Mutating a minibinder against the FAD assembly factor SdhE

The target is SdhE from Granulosicoccus, a member of a protein family that helps attach FAD to succinate dehydrogenase.

Target sequence: MNVEAEKLSKLRWRCRRGMRELDQAMRAYLDDHYVAASADEQALFEELQDLQDPDLFKLISGKAKEARYQIILDKMSFTLASRT

Starting binder, 94 residues: SNDKELDRLLDKFVKAAKEKDQTKEERAMDDLDDFYSQKLGVYIRRKDYDILFDLMISYIRKVAKTSDKDEKKKLRKEFKKDVNKVFKKVLKRQ

Predicted complex (target, then binder):
Amino acid sequence: MNVEAEKLSKLRWRCRRGMRELDQAMRAYLDDHYVAASADEQALFEELQDLQDPDLFKLISGKAKEARYQIILDKMSFTLASRT
Amino acid sequence: SNDKELDRLLDKFVKAAKEKDQTKEERAMDDLDDFYSQKLGVYIRRKDYDILFDLMISYIRKVAKTSDKDEKKKLRKEFKKDVNKVFKKVLKRQ
């Protein structure tokens, strides 16, 4: 496995948080948006993966807002809605 | 049995790595994660997930470097032992 493929595989591995809502949102962004995103946006996604699950859930569910993450959160919501 | 199911999953993982099929490799890793997550319950700390990922990658790289069946058997036993050590650490911190 090459270095880029290994990095993506590790990020996908980290998407497993144990809550269905978190897992689906994180995987949706990674599968559809991460590779094409700017380096700055990719780093913000990786910051999201480092959040504790309660904090991440509040952001993904819309109970909390954080302007710097909003582009990623919007892409998660759009991608999940389009998969129906 | 749990050990036979683990061997089946590891066989799939090794086969996917030999074929250089990244999609099948990732599915095999997901299945292994599901298998081990049942032992730990709901939450594994992210650094422990990083360790598990690294153990899986190291395992298939070592297996890819040998055609000797006895060496492959030793590598699989070492992998299982190393992963079990991670589980013991996680459970003690819970």
């Amino acid at each position: 496995m090459n270095v880029e493929a290994e990095k993506l595989s590790k990020l996908r591995w980290r998407c497993r948080r144990g809550m269905r809502e978190l897992d689906q949102a994180m995987r949706a962004y990674l599968d559809d948006h991460y590779v094409a995103a700017s380096a700055d946006e990719q780093a913000l996604f990786e910051e999201l993966q480092d959040l504790q699950d309660p904090d991440l859930f509040k952001l993904i569910s819309g109970k909390a807002k954080e302007a710097r993450y909003q582009i990623i959160l919007d892409k998660m919501s759009f991608t999940l809605a389009s998969r129906t | 049995s749990n050990d036979k199911e683990l061997d089946r999953l590891l066989d799939k993982f090794v086969k996917a790595a030999k074929e250089k099929d990244q999609t099948k490799e990732e599915r095999a890793m997901d299945d292994l994660d599901d298998f081990y997550s049942q032992k730990l319950g709901v939450y594994i700390r992210r650094k422990d997930y990083d360790i598990l990922f690294d153990l899986m990658i190291s395992y298939i790289r070592k297996v890819a470097k040998t055609s000797d069946k006895d060496e492959k058997k030793k590598l699989r036993k070492e992998f299982k032992k190393d992963v079990n050590k991670v589980f013991k650490k996680v459970l003690k911190r819970q």

The site centers on a target helix bearing E6, S9, K10, R12, W13 and R14, followed by a loop with R16 and R17, and it extends to the region around target D50. It thus offers a large aromatic ring among mostly positive charges, which the binder faces with its second and third helices.

All structures and outcomes here are computed, and none has been checked by experiment. Each variant is made by mutating the running best, initially the starting binder, and is compared with it.

1. R46K changes a helix 3 arginine that lies against target R17 and D50 and hydrogen-bonds to the backbone of target Q49. The variant ranks worse, and no reliable bound arrangement is predicted. Lysine keeps the charge, so arginine's shape or hydrogen bonding may matter in this setting.

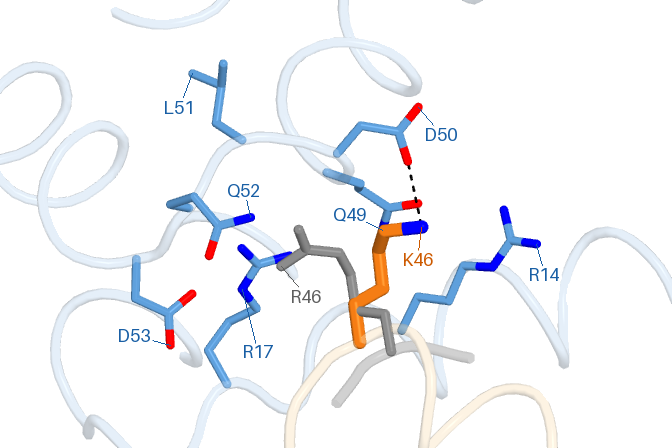
R46K near target R17, Q49 and D50, with the old side chain gray, the new one orange and target residues blue. Throughout, dashed lines are the polar contacts of just the one model drawn; a bond that most other predictions lack is treated as absent in the text.

2. E26N removes a helix 2 charge that forms a salt bridge with target R12. Computed binding is essentially unchanged, and the mutation is not kept. N26 rests against R12 and hydrogen-bonds to target S9, which may make up for the lost bridge.

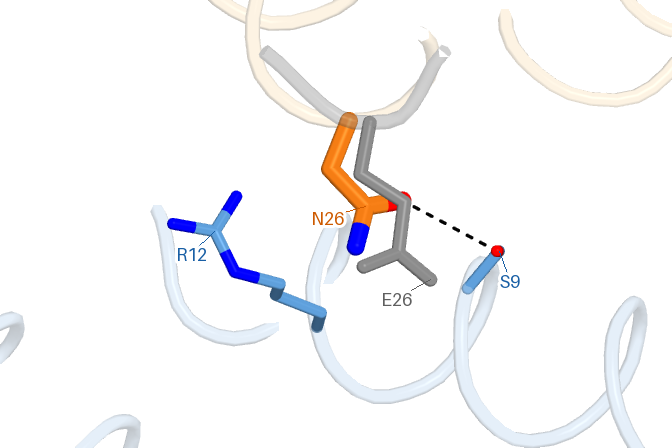
E26N beside target S9 and R12.

3. S37Q lengthens a helix 2 residue that has no lasting contact with the target. Computed binding goes down. The binder cannot be placed with confidence, so the contacts offer no explanation.

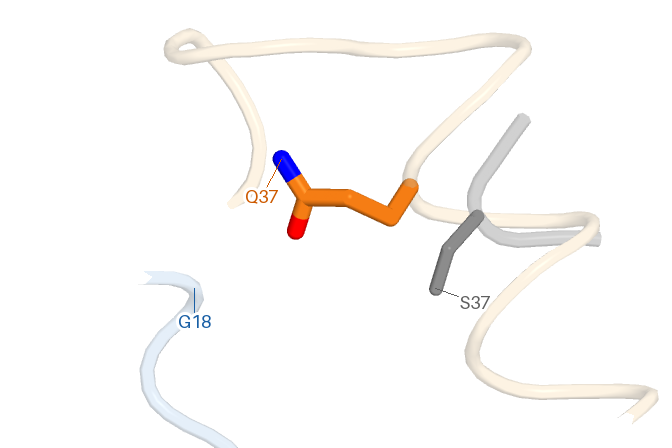
S37Q with target G18.

4. E26L/D50Y/I57V replaces the acids paired with target R12 and R14, respectively, and trims an isoleucine that grazes target M1 and E6. This variant ranks far worse and has no dependable docking position. Losing the salt bridges is a plausible cause, though the mutations cannot be judged separately.

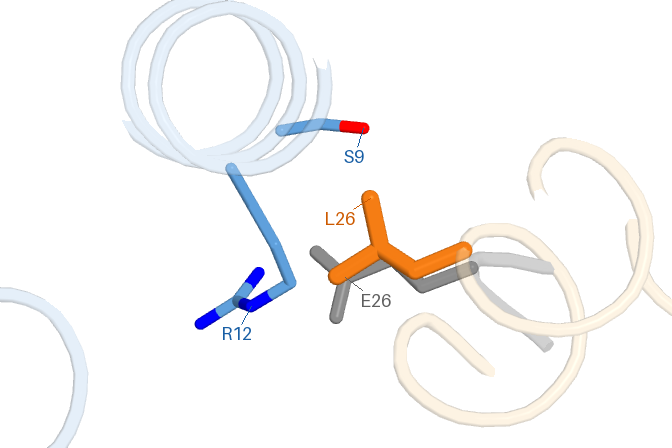
E26L near target S9 and R12, with the variant laid onto the earlier design's pose.

5. E26Y/V42A/D50E alters the same acids, along with a loop valine that brushes target R17. Computed binding falls steeply, and the placement is again uncertain. Tyrosine may be too bulky at 26, or glutamate too long at 50 despite keeping the charge.

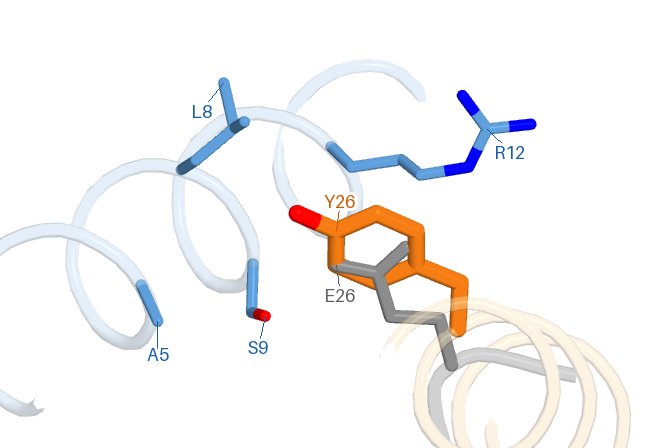
E26Y among target A5, L8, S9 and R12.

6. M29D/D33S/R46E changes a methionine on target W13, an aspartate bridged to target R16, and the arginine beside target R17 and D50. The result ranks far worse, with no convincing complex. One possible cost is putting a charge against the tryptophan ring, which suits nonpolar neighbors.

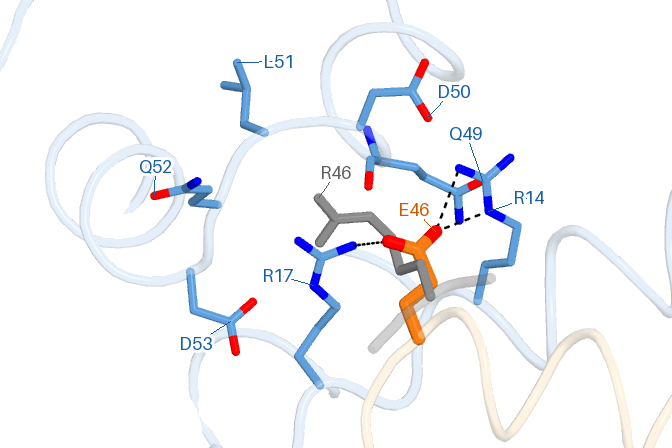
R46E near target R14, R17, D50 and D53.

7. Y49S/D54E/M56V reworks helix 3, where Y49 lies on target W13 and R16, D54 pairs with target K10, and M56 touches W13. Computed binding goes up, making this the running best. S49 keeps the backbone hydrogen bond to W13 and adds further hydrogen bonding to it, E54 still pairs with K10, and V56 loses contact. Binder S37 now reaches R16, so removing the tyrosine may let the surfaces settle together, although no mutation is tested alone.

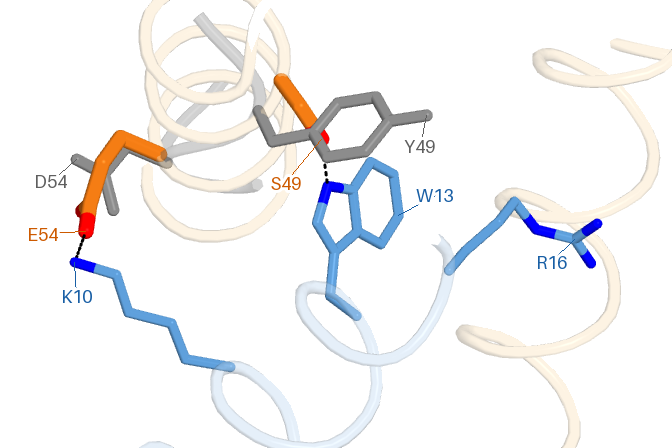
Y49S and D54E with target K10, W13 and R16.

8. Q22P/E25Q/R61K acts near the target's N terminus: Q22 touches target A5, E25 hydrogen-bonds to the backbone of target M1, and R61 pairs with target E6. The variant ranks worse. K61 preserves the salt bridge, but P22 loses contact and Q25 touches M1 without the hydrogen bond. Those losses, or proline's effect on helix 2, could be responsible.

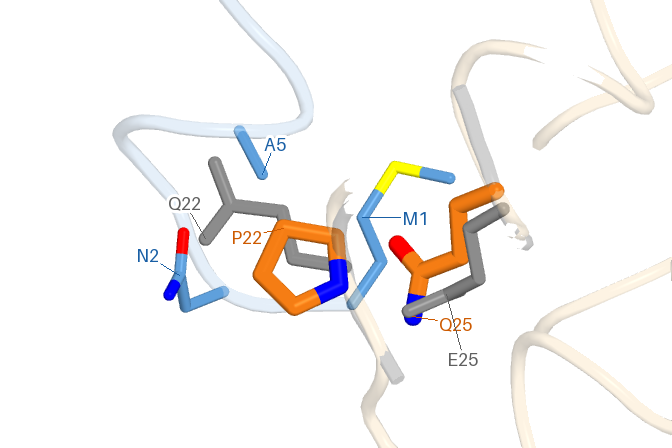
E25Q and Q22P beside target M1, N2 and A5.

9. Y36F takes the hydroxyl off a helix 2 tyrosine that makes no consistent target contact. It ranks better and is carried forward. F36 now sits against target W13, while binder L52 leaves that ring and binder R46 shifts toward target R17. The less polar phenyl ring probably fits more comfortably beside the tryptophan.

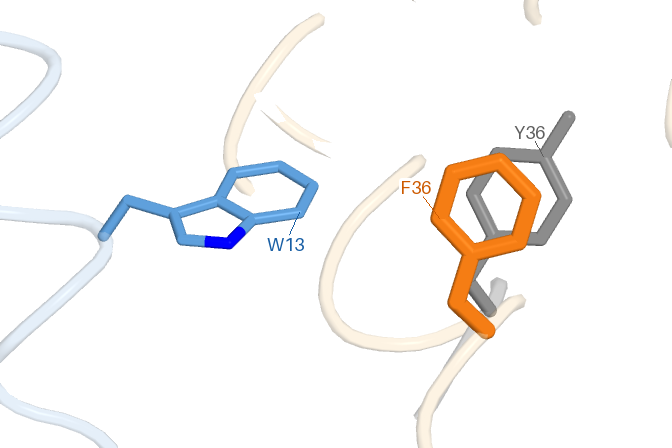
Y36F with target W13.

10. E25L puts a hydrophobic side chain in place of a glutamate resting on target M1. Computed binding drops. Leucine still touches M1, and binder E26 ends up near the like-charged target D31. That repulsion may contribute, but the contacts give no firm explanation.

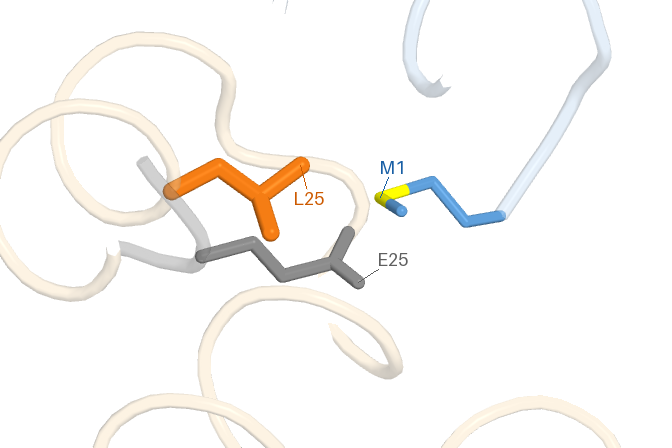
E25L next to target M1.

11. D30E/D33A/D34A/S37Q runs along helix 2. D30 pairs with target R12, D33 and D34 pair with target R16, and S37 hydrogen-bonds to R16; D33 also touches target W13. Computed binding rises, and all the mutations join the running best. E30 bridges to target R27 as well as R12, A33 lies on W13, A34 only skims R16, and Q37 keeps the hydrogen bond. Longer reach at 30 and a nonpolar neighbor for W13 may outweigh the lost salt bridges. S37Q ranked worse alone in variant 3, so its effect either depends on context or is masked here.

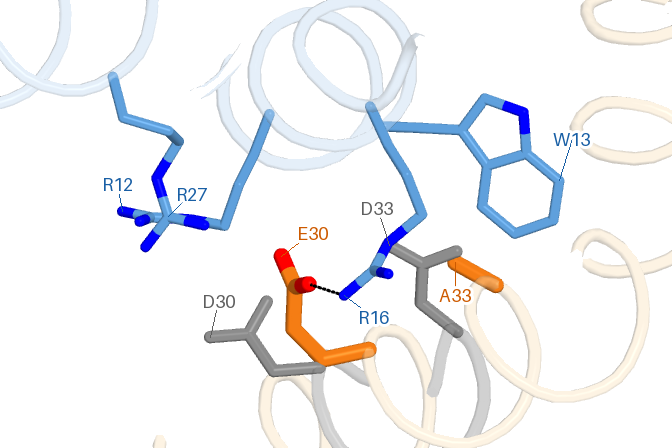
D33A and D30E with target R12, W13, R16 and R27.

12. E30W/S49V/D50E/I57K changes the partner of target R12 and R27, the serine bonded to target W13, the partner of target R14, and an isoleucine against target E6. It ranks far worse, without a trustworthy bound structure. Tryptophan cannot form salt bridges and valine has no hydroxyl, either of which could matter. D50E also appeared in variant 5, making it another suspect.

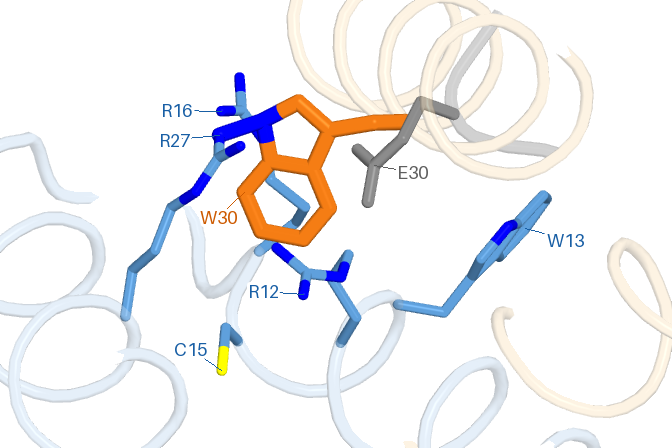
E30W among target R12, W13, R16 and R27.

13. M29L/E30A/S49N/L52E alters residues 29, 49 and 52, all currently touching target W13, and the glutamate paired with target R12 and R27. Computed binding goes down sharply. L29 stays on W13, N49 hydrogen-bonds to W13 and target R16, and E52 bridges to R16, while A30 loses contact. The new polar contacts apparently cannot repay the loss of the E30 bridges and of leucine against the ring.

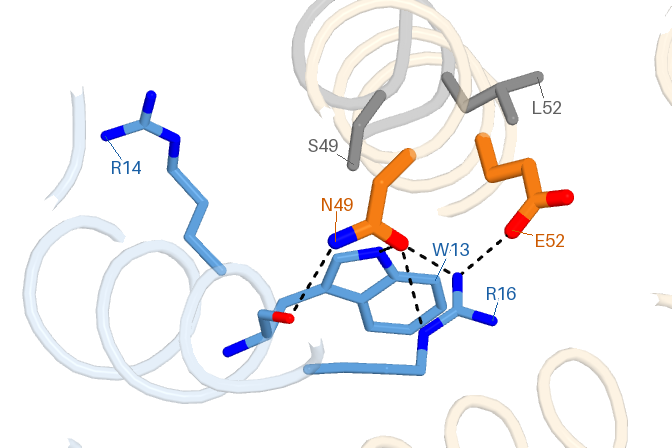
S49N and L52E near target W13, R14 and R16.

14. E30K/A34L/R61N reverses the charge facing target R12 and R27, enlarges an alanine at the edge of target R16, and replaces the arginine paired with target E6. The variant ranks worse. K30 lies against R16, L34 finds no stable partner, and N61 holds E6 by a hydrogen bond. Giving up complementary charges at 30 and 61 is the likely cost.

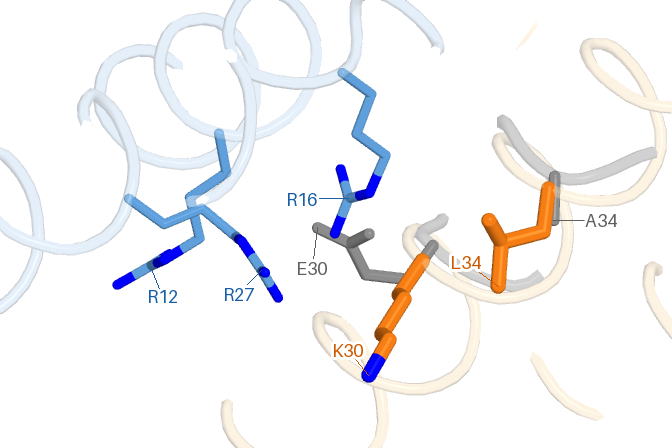
E30K and A34L with target R12, R16 and R27.

15. E26I replaces a glutamate that now hydrogen-bonds to target S9 as well as pairing with target R12. Computed binding declines. Isoleucine makes only glancing contact with R12. Since asparagine was tolerated earlier, this position may need polarity more than a full charge.

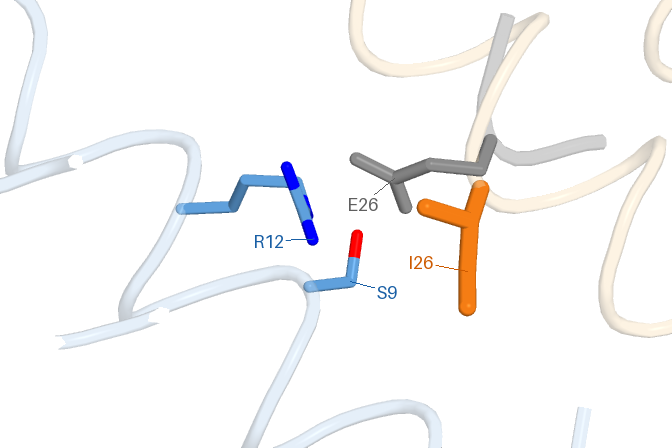
E26I beside target S9 and R12.

16. V42P/R46Q/R61K/S67D changes loop residues 42 and 67, neither in regular contact with the target, and the arginines paired with target D53 and E6. The ranking holds about level, and the running best stays. K61 keeps its bridge, the loop residues remain out of contact, and Q46 only brushes target R14, R17 and Q49. Removing repulsion from R17 may offset losing the D53 bridge, so arginine at 46 does not look essential here.

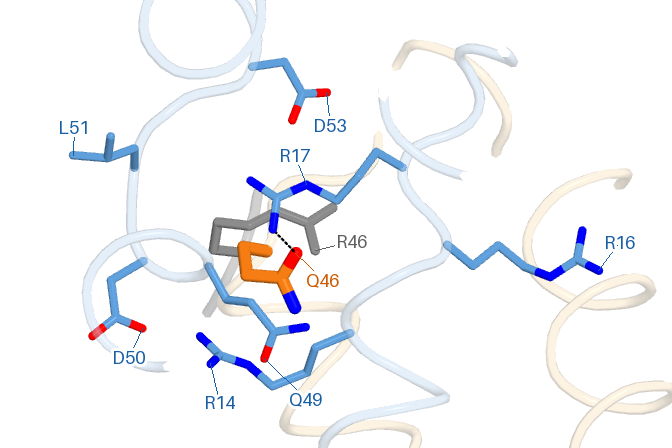
R46Q near target R14, R17, Q49 and D53.

17. A17V enlarges a helix 1 residue away from the interface. This variant ranks worse. V17 does not engage the target either, yet binder E25 loses target M1 and binder E26 loses its hydrogen bond to target S9. The added bulk may shift the binder's helices and so act indirectly.

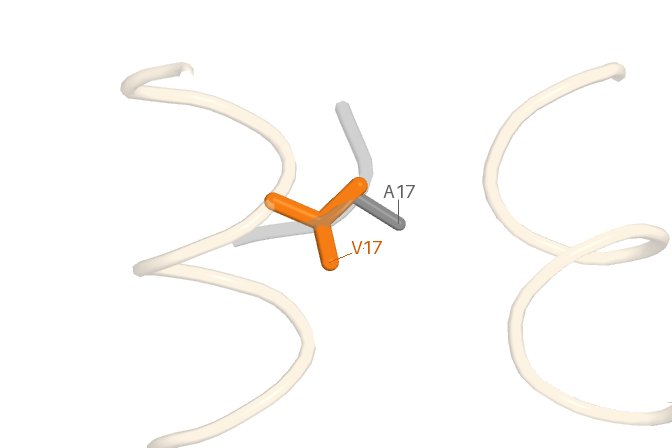
A17V, with no target residue close enough to be drawn.

18. E25L/E26I/L32T replaces the glutamate on target M1, the glutamate on target S9 and R12, and a leucine with no persistent target contact. Computed binding goes down. L25 and I26 touch M1 and R12 without the former polar bonds, and T32 reaches target W13. E25L and E26I each ranked worse alone, and the added contact seems insufficient to rescue them.

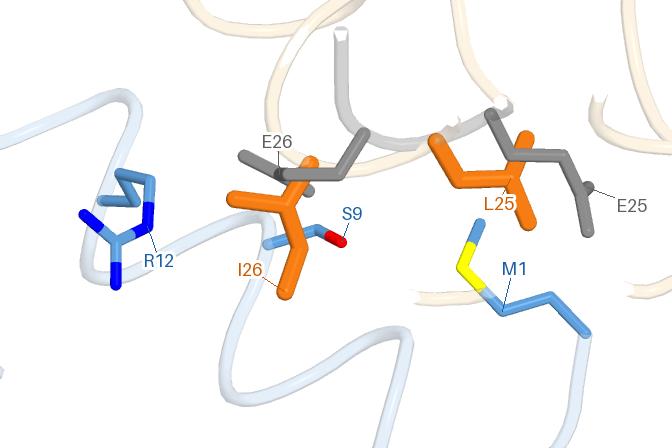
E26I and E25L with target M1, S9 and R12.

19. K47E reverses the charge of a helix 3 lysine that has no settled partner on the target. It ranks better and becomes the running best. E47 hydrogen-bonds to target Q52, a backbone hydrogen bond links binder R46 with Q52, and binder Y43 meets target P54. The gain probably comes from extending the interface along this edge.

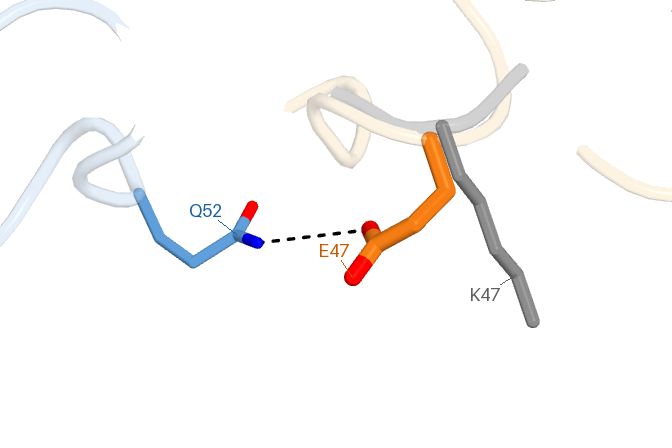
K47E beside target Q52.

The best design overall is variant 19, which carries D30E/D33A/D34A/Y36F/S37Q/K47E/Y49S/D54E/M56V, accumulated from variants 7, 9, 11 and 19. It ranks far better than the start, and its interface is predicted with confidence.

Final binder sequence: SNDKELDRLLDKFVKAAKEKDQTKEERAMEDLAAFFQQKLGVYIRREDSDILFELVISYIRKVAKTSDKDEKKKLRKEFKKDVNKVFKKVLKRQ

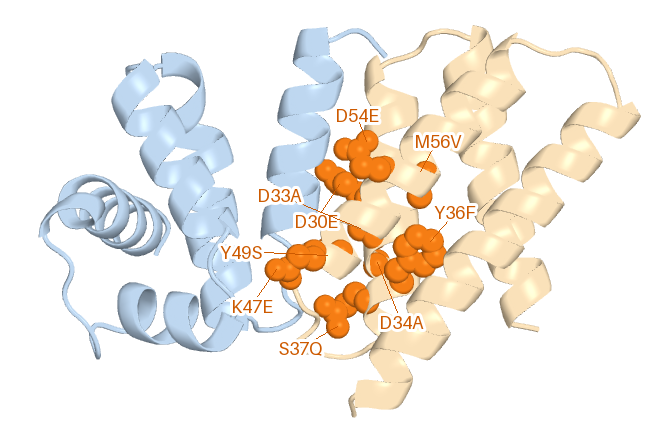
The whole final complex, with the target pale blue, the binder pale orange and side chains that differ from the start as orange spheres.

The predictions favor a binder that surrounds target W13 with nonpolar side chains, here M29, A33, F36, L52 and F53, plus a small hydrogen-bonding serine at 49. Around that center, they favor complementary charges: binder E26 and E30 facing target R12, D50 facing target R14, E54 facing target K10, and a positive residue at 61 facing target E6. At the edges, binder E25 rests on target M1, Q37 on target R16 and G18, and Y43 on target M19 and P54, while R46 pairs with target D53 and E47 bonds to target Q52. Only phenylalanine at 36 and glutamate at 47 show their benefit as single mutations; the other gains belong to groups.

The predictions disfavor hydrophobic replacements at binder positions 25 and 26, valine at 17 and, at least in the starting design, lysine at 46. With less certainty, because the evidence comes from combined mutations, they also argue against removing the acid at 30, replacing D50, or putting acids at 29 and 52 beside the target's tryptophan.